The target is a class I SAM-dependent methyltransferase from Mycobacterium, possibly just one domain of it.

Target sequence: MTAPFDRAATLTKNLKLEKQGLEIGPLHKPIVPKKGTGVLYADHLPTDKLRDKYRNSERVSNDHIQDVDIVVGPSGLRDAVGSRRFHYVVASHVIEHVPNPLGWFNEIHGFMEPGGILSLAIPDKRY

Starting minibinder sequence: MEYILKIQPGKNNRALIILRNPSGEVKSGEFTVKIFLDEKGEYVMELRKANGHSATLRESDIDVMQKLSDRLEELLSQ

The predicted pose of the binder on its target:
């Protein structure tokens, strides 16, 4: 039995999962499951539109696309989360698509709880 | 290769960086991460180790996420 690198376990280590948290872009493969956690899911499209977008995808299992709790519009993530604050923010392979990633870090800082953890998986395509 | 970056903002801005190369080798290190606006209104990110070695990234850098990966690799080797 060989187990590959467990990205989910590494990303979630030391997070207070029962507390309110945010996962950005889980699509069909969430890092933080809903069961037993306080996670909310964010995406730029509501659930119905995400499922419609991937209706014919062989890569993305439509049945596994997660319900979107927070729809991020043109005014950005900070506006979309509103008055909510989070004990953790998880994003796997999202930041490489963000046009202004340093500003994105600062935006997330603005809605985290004190002592909260931002946990990111970032690909390096050179390898 | 994949970086796991875990940042605790708002208090010393501590970060734990975990690099996993394709062979499965894991390196890790702790940094201070500071993000601020400079006098021109541009976001700047500074990564600093306890030994004083540091790296700086600017929002205007071409391919800033690749530059971040390069700087993390340098700092983890120091």
């Amino acid at each position: 039995m060989t187990a590959p690198f467990d990205r989910a376990a590494t990303l979630t280590k030391n997070l207070k999962l029962e507390k309110q948290g945010l996962e950005i872009g889980p699509l069909h493969k969430p890092i933080v499951p809903k069961k037993g956690t306080g996670v909310l899911y964010a995406d730029h499209l509501p659930t119905d539109k995400l499922r419609d977008k991937y209706r014919n995808s062989e890569r993305v299992s439509n049945d596994h696309i997660q319900d979107v709790d927070i729809v991020v519009g043109p005014s950005g993530l900070r506006d979309a989360v509103g008055s909510r604050r989070f004990h953790y923010v998880v994003a796997s392979h999202v930041i490489e698509h963000v046009p202004n990633p340093l500003g994105w870090f600062n935006e997330i800082h603005g809605f985290m709880e004190p002592g909260g953890i931002l946990s990111l998986a970032i690909p390096d395509k050179r390898y | 290769m994949e970086y796991i970056l875990k940042i605790q903002p708002g208090k010393n801005n501590r970060a734990l960086i975990i690099l996993r190369n394709p062979s499965g080798e894991v390196k890790s290190g702790e940094f201070t991460v500071k993000i601020f606006l400079d006098e021109k209104g541009e976001y700047v990110m500074e990564l600093r180790k306890a030994n004083g070695h540091s790296a700086t990234l600017r929002e205007s850098d071409i391919d800033v996420m690749q530059k971040l990966s390069d700087r993390l690799e340098e700092l983890l080797s120091q």

All the structures and changes in binding described here come from prediction, not from measurement.

## A longer acid

What happens when the binder's helix takes the swap D70E? Predicted binding is about the same. D70 forms a salt bridge with the target's R126, which the longer glutamate only grazes, while the binder's D63 picks up one with target K125. The starting design remains the incumbent, the best so far.

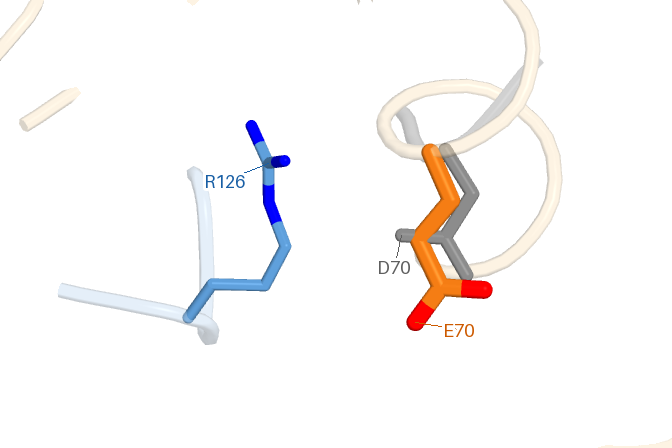
D70E beside target R126, with the old side chain gray, the new one orange and target residues blue. Here and below, any dashes link polar atoms that lie close in one sampled model; the description keeps to bonds found in a majority of the models.

## Strand and loop

How do Q8M, in the binder's first strand, and E59Q, in a loop, fare together? They are expected to hurt badly. Q8 hydrogen-bonds to the backbone of target G115, and E59 to that of L102 and G103. The candidate cannot be placed reliably on the target, so its contacts are unknown, and it is dropped.

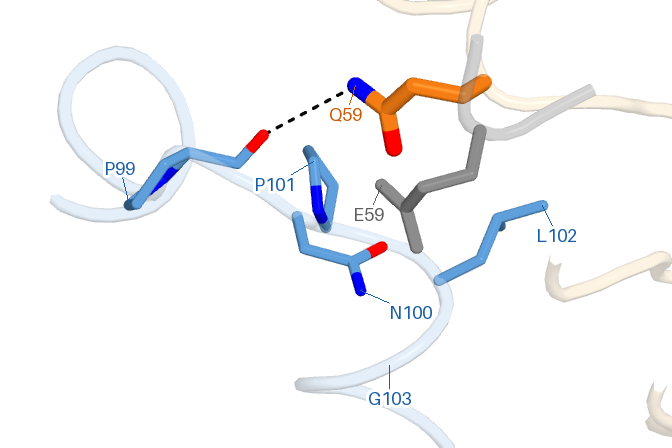
E59Q near target residues P99 to G103.

## Two leucines

What about L57Y in the binder's fifth strand, with L68V in its helix? The pair is predicted to boost binding and joins the incumbent. The swapped residues explain little: position 57 skims target L102 either way, and V68 loses a faint touch on I122. Elsewhere, binder Y3 and M65 gain contact with target I122 and F105, respectively, so the benefit may be indirect.

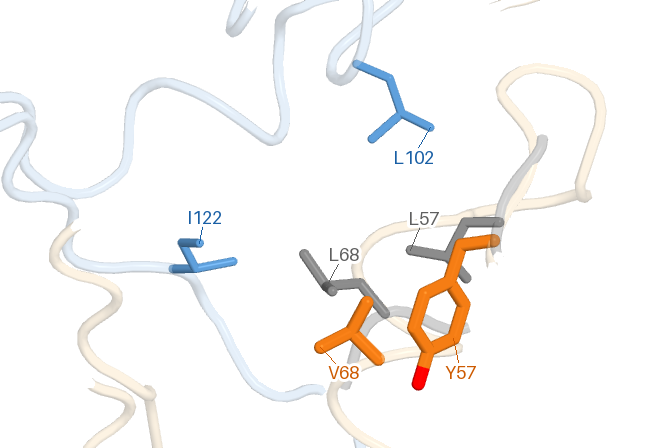
L57Y and L68V with target L102 and I122.

## Along the helix

Can the binder's helix take V64H and Q66D? This candidate is predicted to diminish binding sharply and is set aside. V64 rests against target P101, but histidine finds no lasting contact. Q66 hydrogen-bonds to target D124 and the K125 backbone; aspartate loses these bonds and may be repelled by D124. Either swap could be responsible.

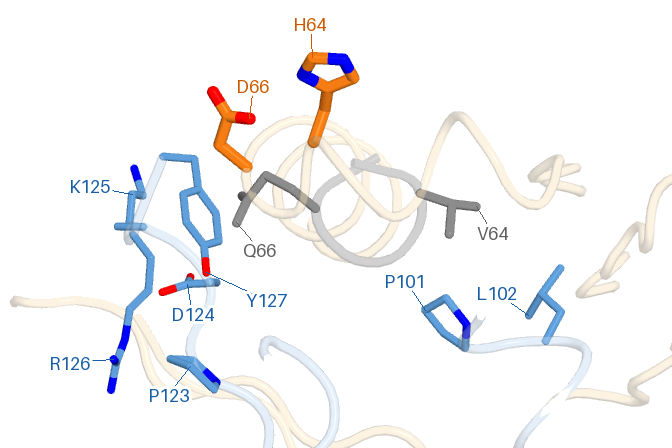
Q66D and V64H with target P101, L102 and P123 to Y127.

## Position 43

Does Y43R, in the binder's fourth strand, make a difference? Little change is expected, and the incumbent stays. Arginine covers target L102, G103 and N106 as tyrosine does, without the hydrogen bond to N106, so a ring seems optional. Binder E59 also trades its bonds to the target backbone for one to N100.

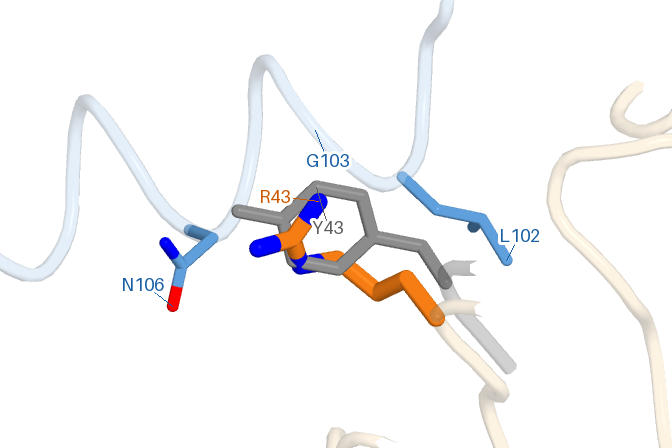
Y43R beside target L102, G103 and N106.

## Position 9

What does P9Y do in the binder's first strand? It is expected to help greatly and is carried forward. Proline touches target H109 and M112; tyrosine keeps both, reaches L118, and forms backbone hydrogen bonds with G115 and G116. Proline has no backbone NH to donate, so replacing it probably lets the strands pair further while the ring covers more nonpolar surface.

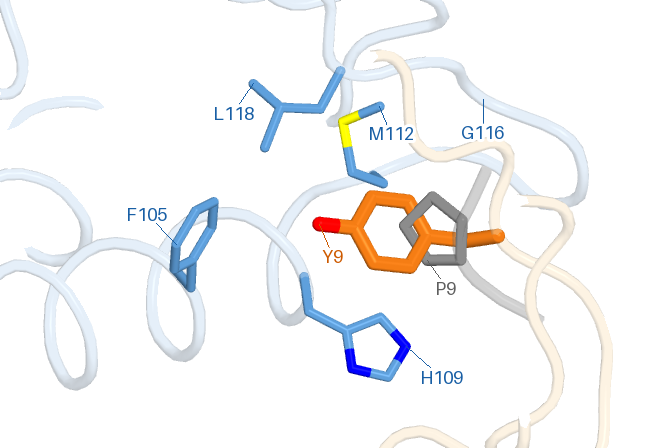
P9Y among target F105, H109, M112, G116 and L118.

## Tryptophan and arginine

Is there room on that strand for I7W and Y9R? Together they are expected to hurt severely, so neither is kept. Both preserve their backbone bonds. Tryptophan adds target F105 and H109 to isoleucine's contact with L118, while arginine bonds to the M112 backbone but loses L118. Crowding, or charge in a greasy patch, could be the cause.

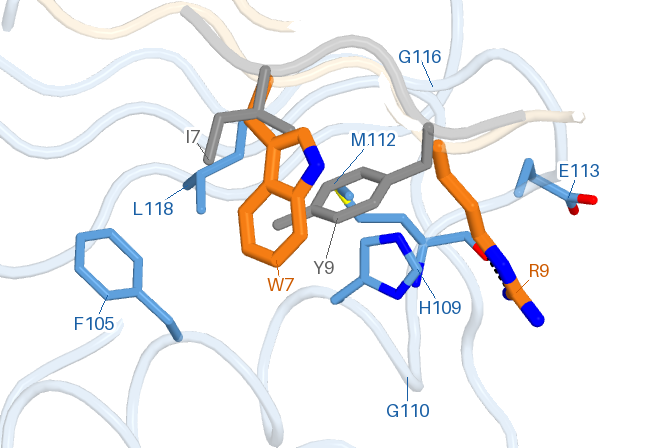
Y9R and I7W near target F105, H109, M112 and L118.

## Two shorter side chains

What if the binder takes I35V, in its third strand, and E59N? Binding is predicted to diminish, and the incumbent holds. Valine keeps target F105 but loses N106. Asparagine bonds to target N100 and the L102 backbone, yet misses P101 and G103, which glutamate reaches. Lost reach at either position could explain it.

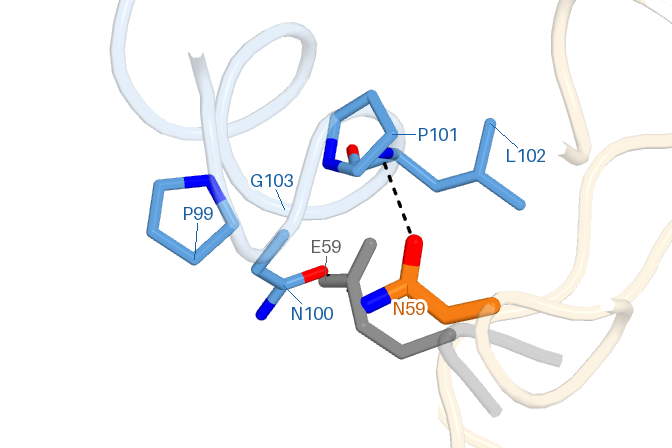
E59N beside target P99 to G103.

## Reversing a charge

How does the binder fare with E59R alone? The swap is expected to hurt and is discarded. Arginine bonds to the backbone of target P99 instead of L102 and G103, and binder V64 loses target P101 and L102. Those target residues begin a helix, where exposed backbone NH groups likely suit an acid better than a base.

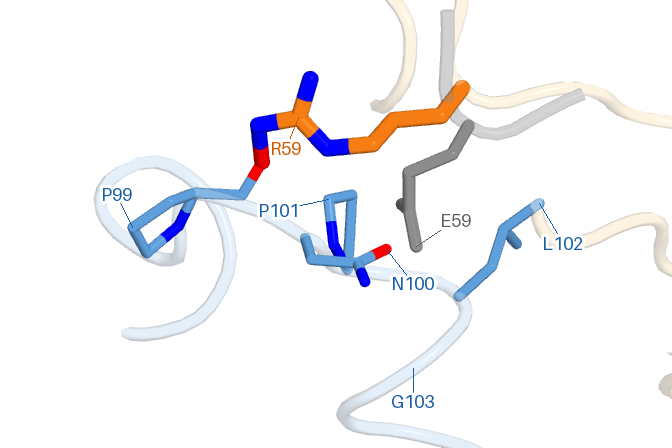
E59R beside target P99 to G103.

## Leucine and methionine

What comes of Y57L, restoring the binder's original leucine, with S69M in its helix? The combination is expected to help and becomes the incumbent. Position 57 still only brushes target L102. Methionine settles against target I122, which serine hardly reaches, and binder M45 gains target F105. Better nonpolar packing is plausible, though neither swap is tested alone.

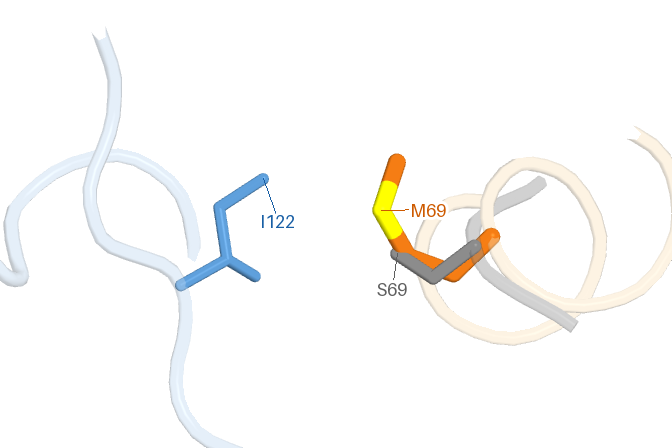
S69M beside target I122.

## Positions 20 and 66

Do R20I, in the binder's second strand, and Q66Y, in its helix, shift the balance? Predicted binding holds level, so the incumbent stands. Isoleucine gives up arginine's contact with target F5. Tyrosine meets target I122 and K125 and bonds to the P123 backbone, whereas Q66 now makes only glancing contacts. Loss and gain may cancel.

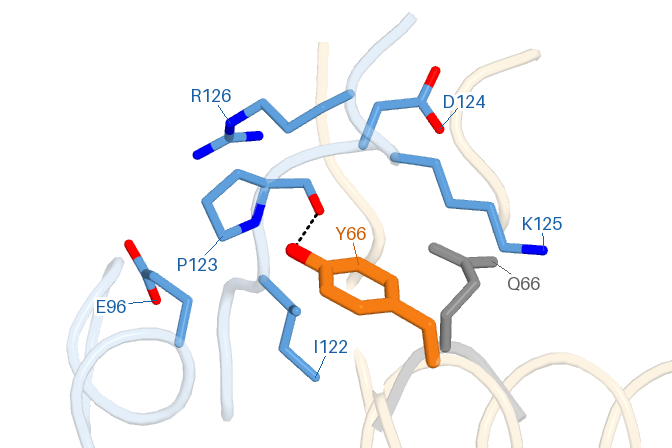
Q66Y near target E96 and I122 to R126.

## Position 5

What does L5G do to the binder's first strand? It is predicted to diminish binding and is rejected. Glycine keeps the backbone bond with target L120 but loses leucine's packing against L120 and I122. Binder V64 and M65 lose contacts too, suggesting that this side chain supports a wider nonpolar cluster.

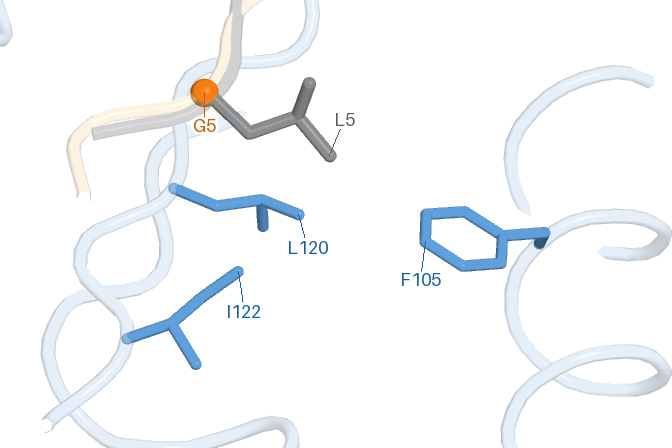
L5G with target F105, L120 and I122.

## Two loop acids

How do the binder's loop swaps E59Y and D63E turn out? They are expected to hurt, leaving the incumbent in place. Tyrosine lies against target P101 and L102 without glutamate's bonds to the backbone. E63 keeps its charge but loses the salt bridge to target K125. Either loss could matter.

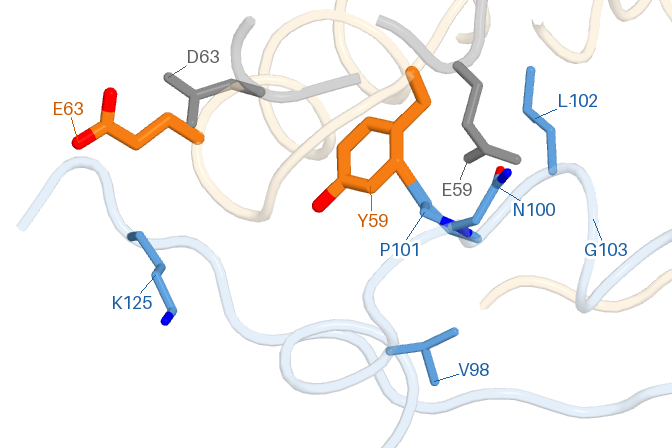
E59Y and D63E near target N100 to G103 and K125.

## Lysine and tyrosine

What follows from L5K and I7Y in the binder's first strand? A steep fall in binding is predicted, and both are dropped. No trustworthy bound arrangement emerges. The original side chains face target L118, L120 and I122, so burying a charge or forcing in a ring may disrupt the fit.

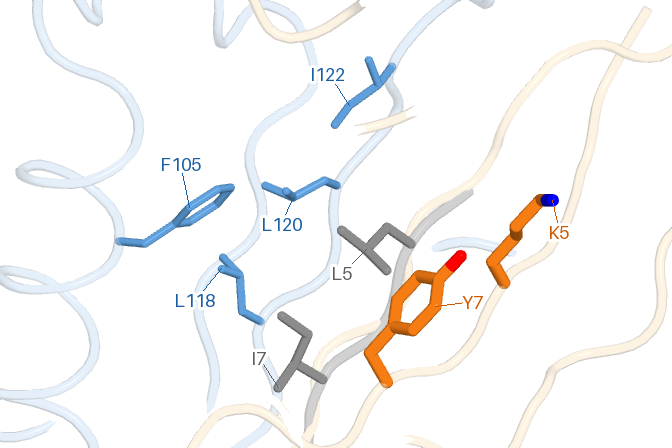
I7Y and L5K near target F105, L118, L120 and I122.

## Aspartate and proline

Do E2D, in the binder's first strand, and L57P, in its fifth, matter? They are expected to make little difference and are not adopted. Aspartate preserves the salt bridge to target R7 and the hydrogen bond to H93, so either acid seems to serve. Proline, like leucine, stays at the fringe of target L102.

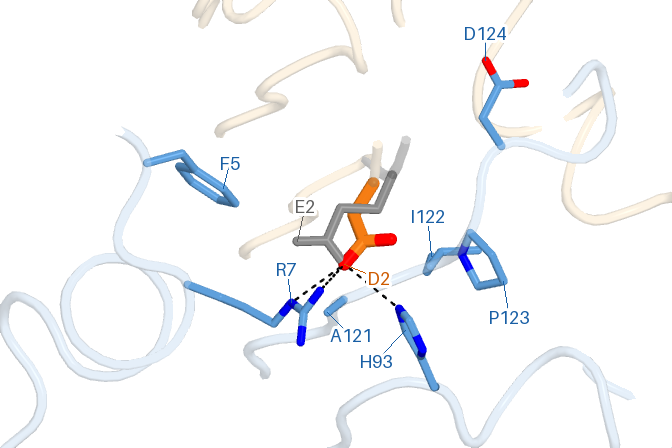
E2D near target R7, H93 and I122.

## Position 59 again

How does E59R fare now that the binder carries L57 and M69? It is again predicted to diminish binding, and E59 stays. Arginine once more trades the backbone of target L102 and G103 for that of P99, and binder V64 loses its target contacts, supporting the earlier reading.

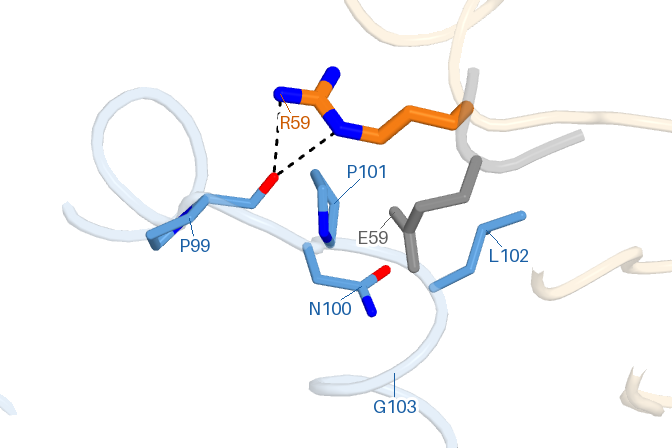
E59R with target P99 to G103.

## Positions 8 and 9

What do Q8S and Y9F do in the binder's first strand? Predicted binding is essentially unchanged, and the incumbent remains. Serine loses glutamine's bond to target G115. Phenylalanine keeps tyrosine's backbone pairing and its contacts with target H109, M112 and L118, suggesting that the hydroxyl is dispensable.

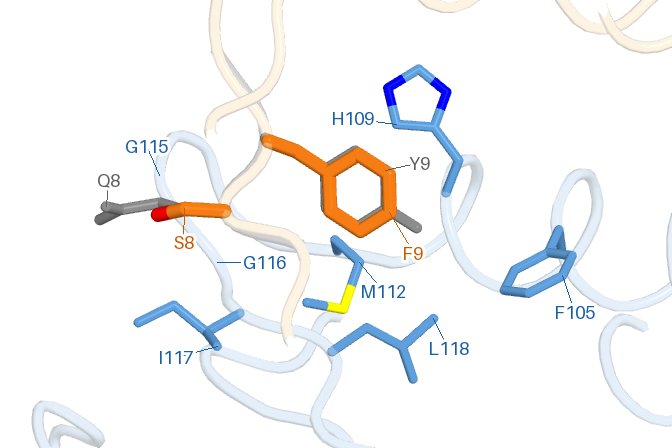
Y9F and Q8S near target H109, M112 and G115 to L118.

## What the target wants

The best design carries P9Y, L68V and S69M, and is predicted to bind far better than the start.

Final sequence: MEYILKIQYGKNNRALIILRNPSGEVKSGEFTVKIFLDEKGEYVMELRKANGHSATLRESDIDVMQKVMDRLEELLSQ

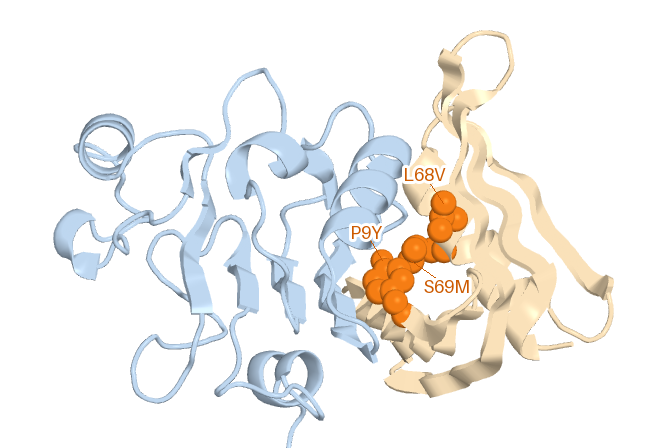
The final complex, with the target pale blue, the binder pale orange and side chains that differ from the start as orange spheres.

The predictions favor a binder whose first strand pairs with the target's backbone from G115 to D124. That strand wants aliphatic side chains at 5 and 7, facing target L118, L120 and I122, and an aromatic at 9, against H109, M112 and L118. An acid at binder position 2 complements target R7.

Beyond the strand, the predictions favor glutamate at binder position 59, by target L102 and G103, and a nonpolar helix face of V64, M65 and M69 over target P101, F105 and I122. Binder positions 43, 57 and 70 appear more forgiving.

They disfavor proline at binder position 9, glycine at 5 and arginine at 59. Large rings at 7, positive charges at 5 or 9, histidine at 64 and aspartate at 66 also look risky, though each appears only alongside another swap.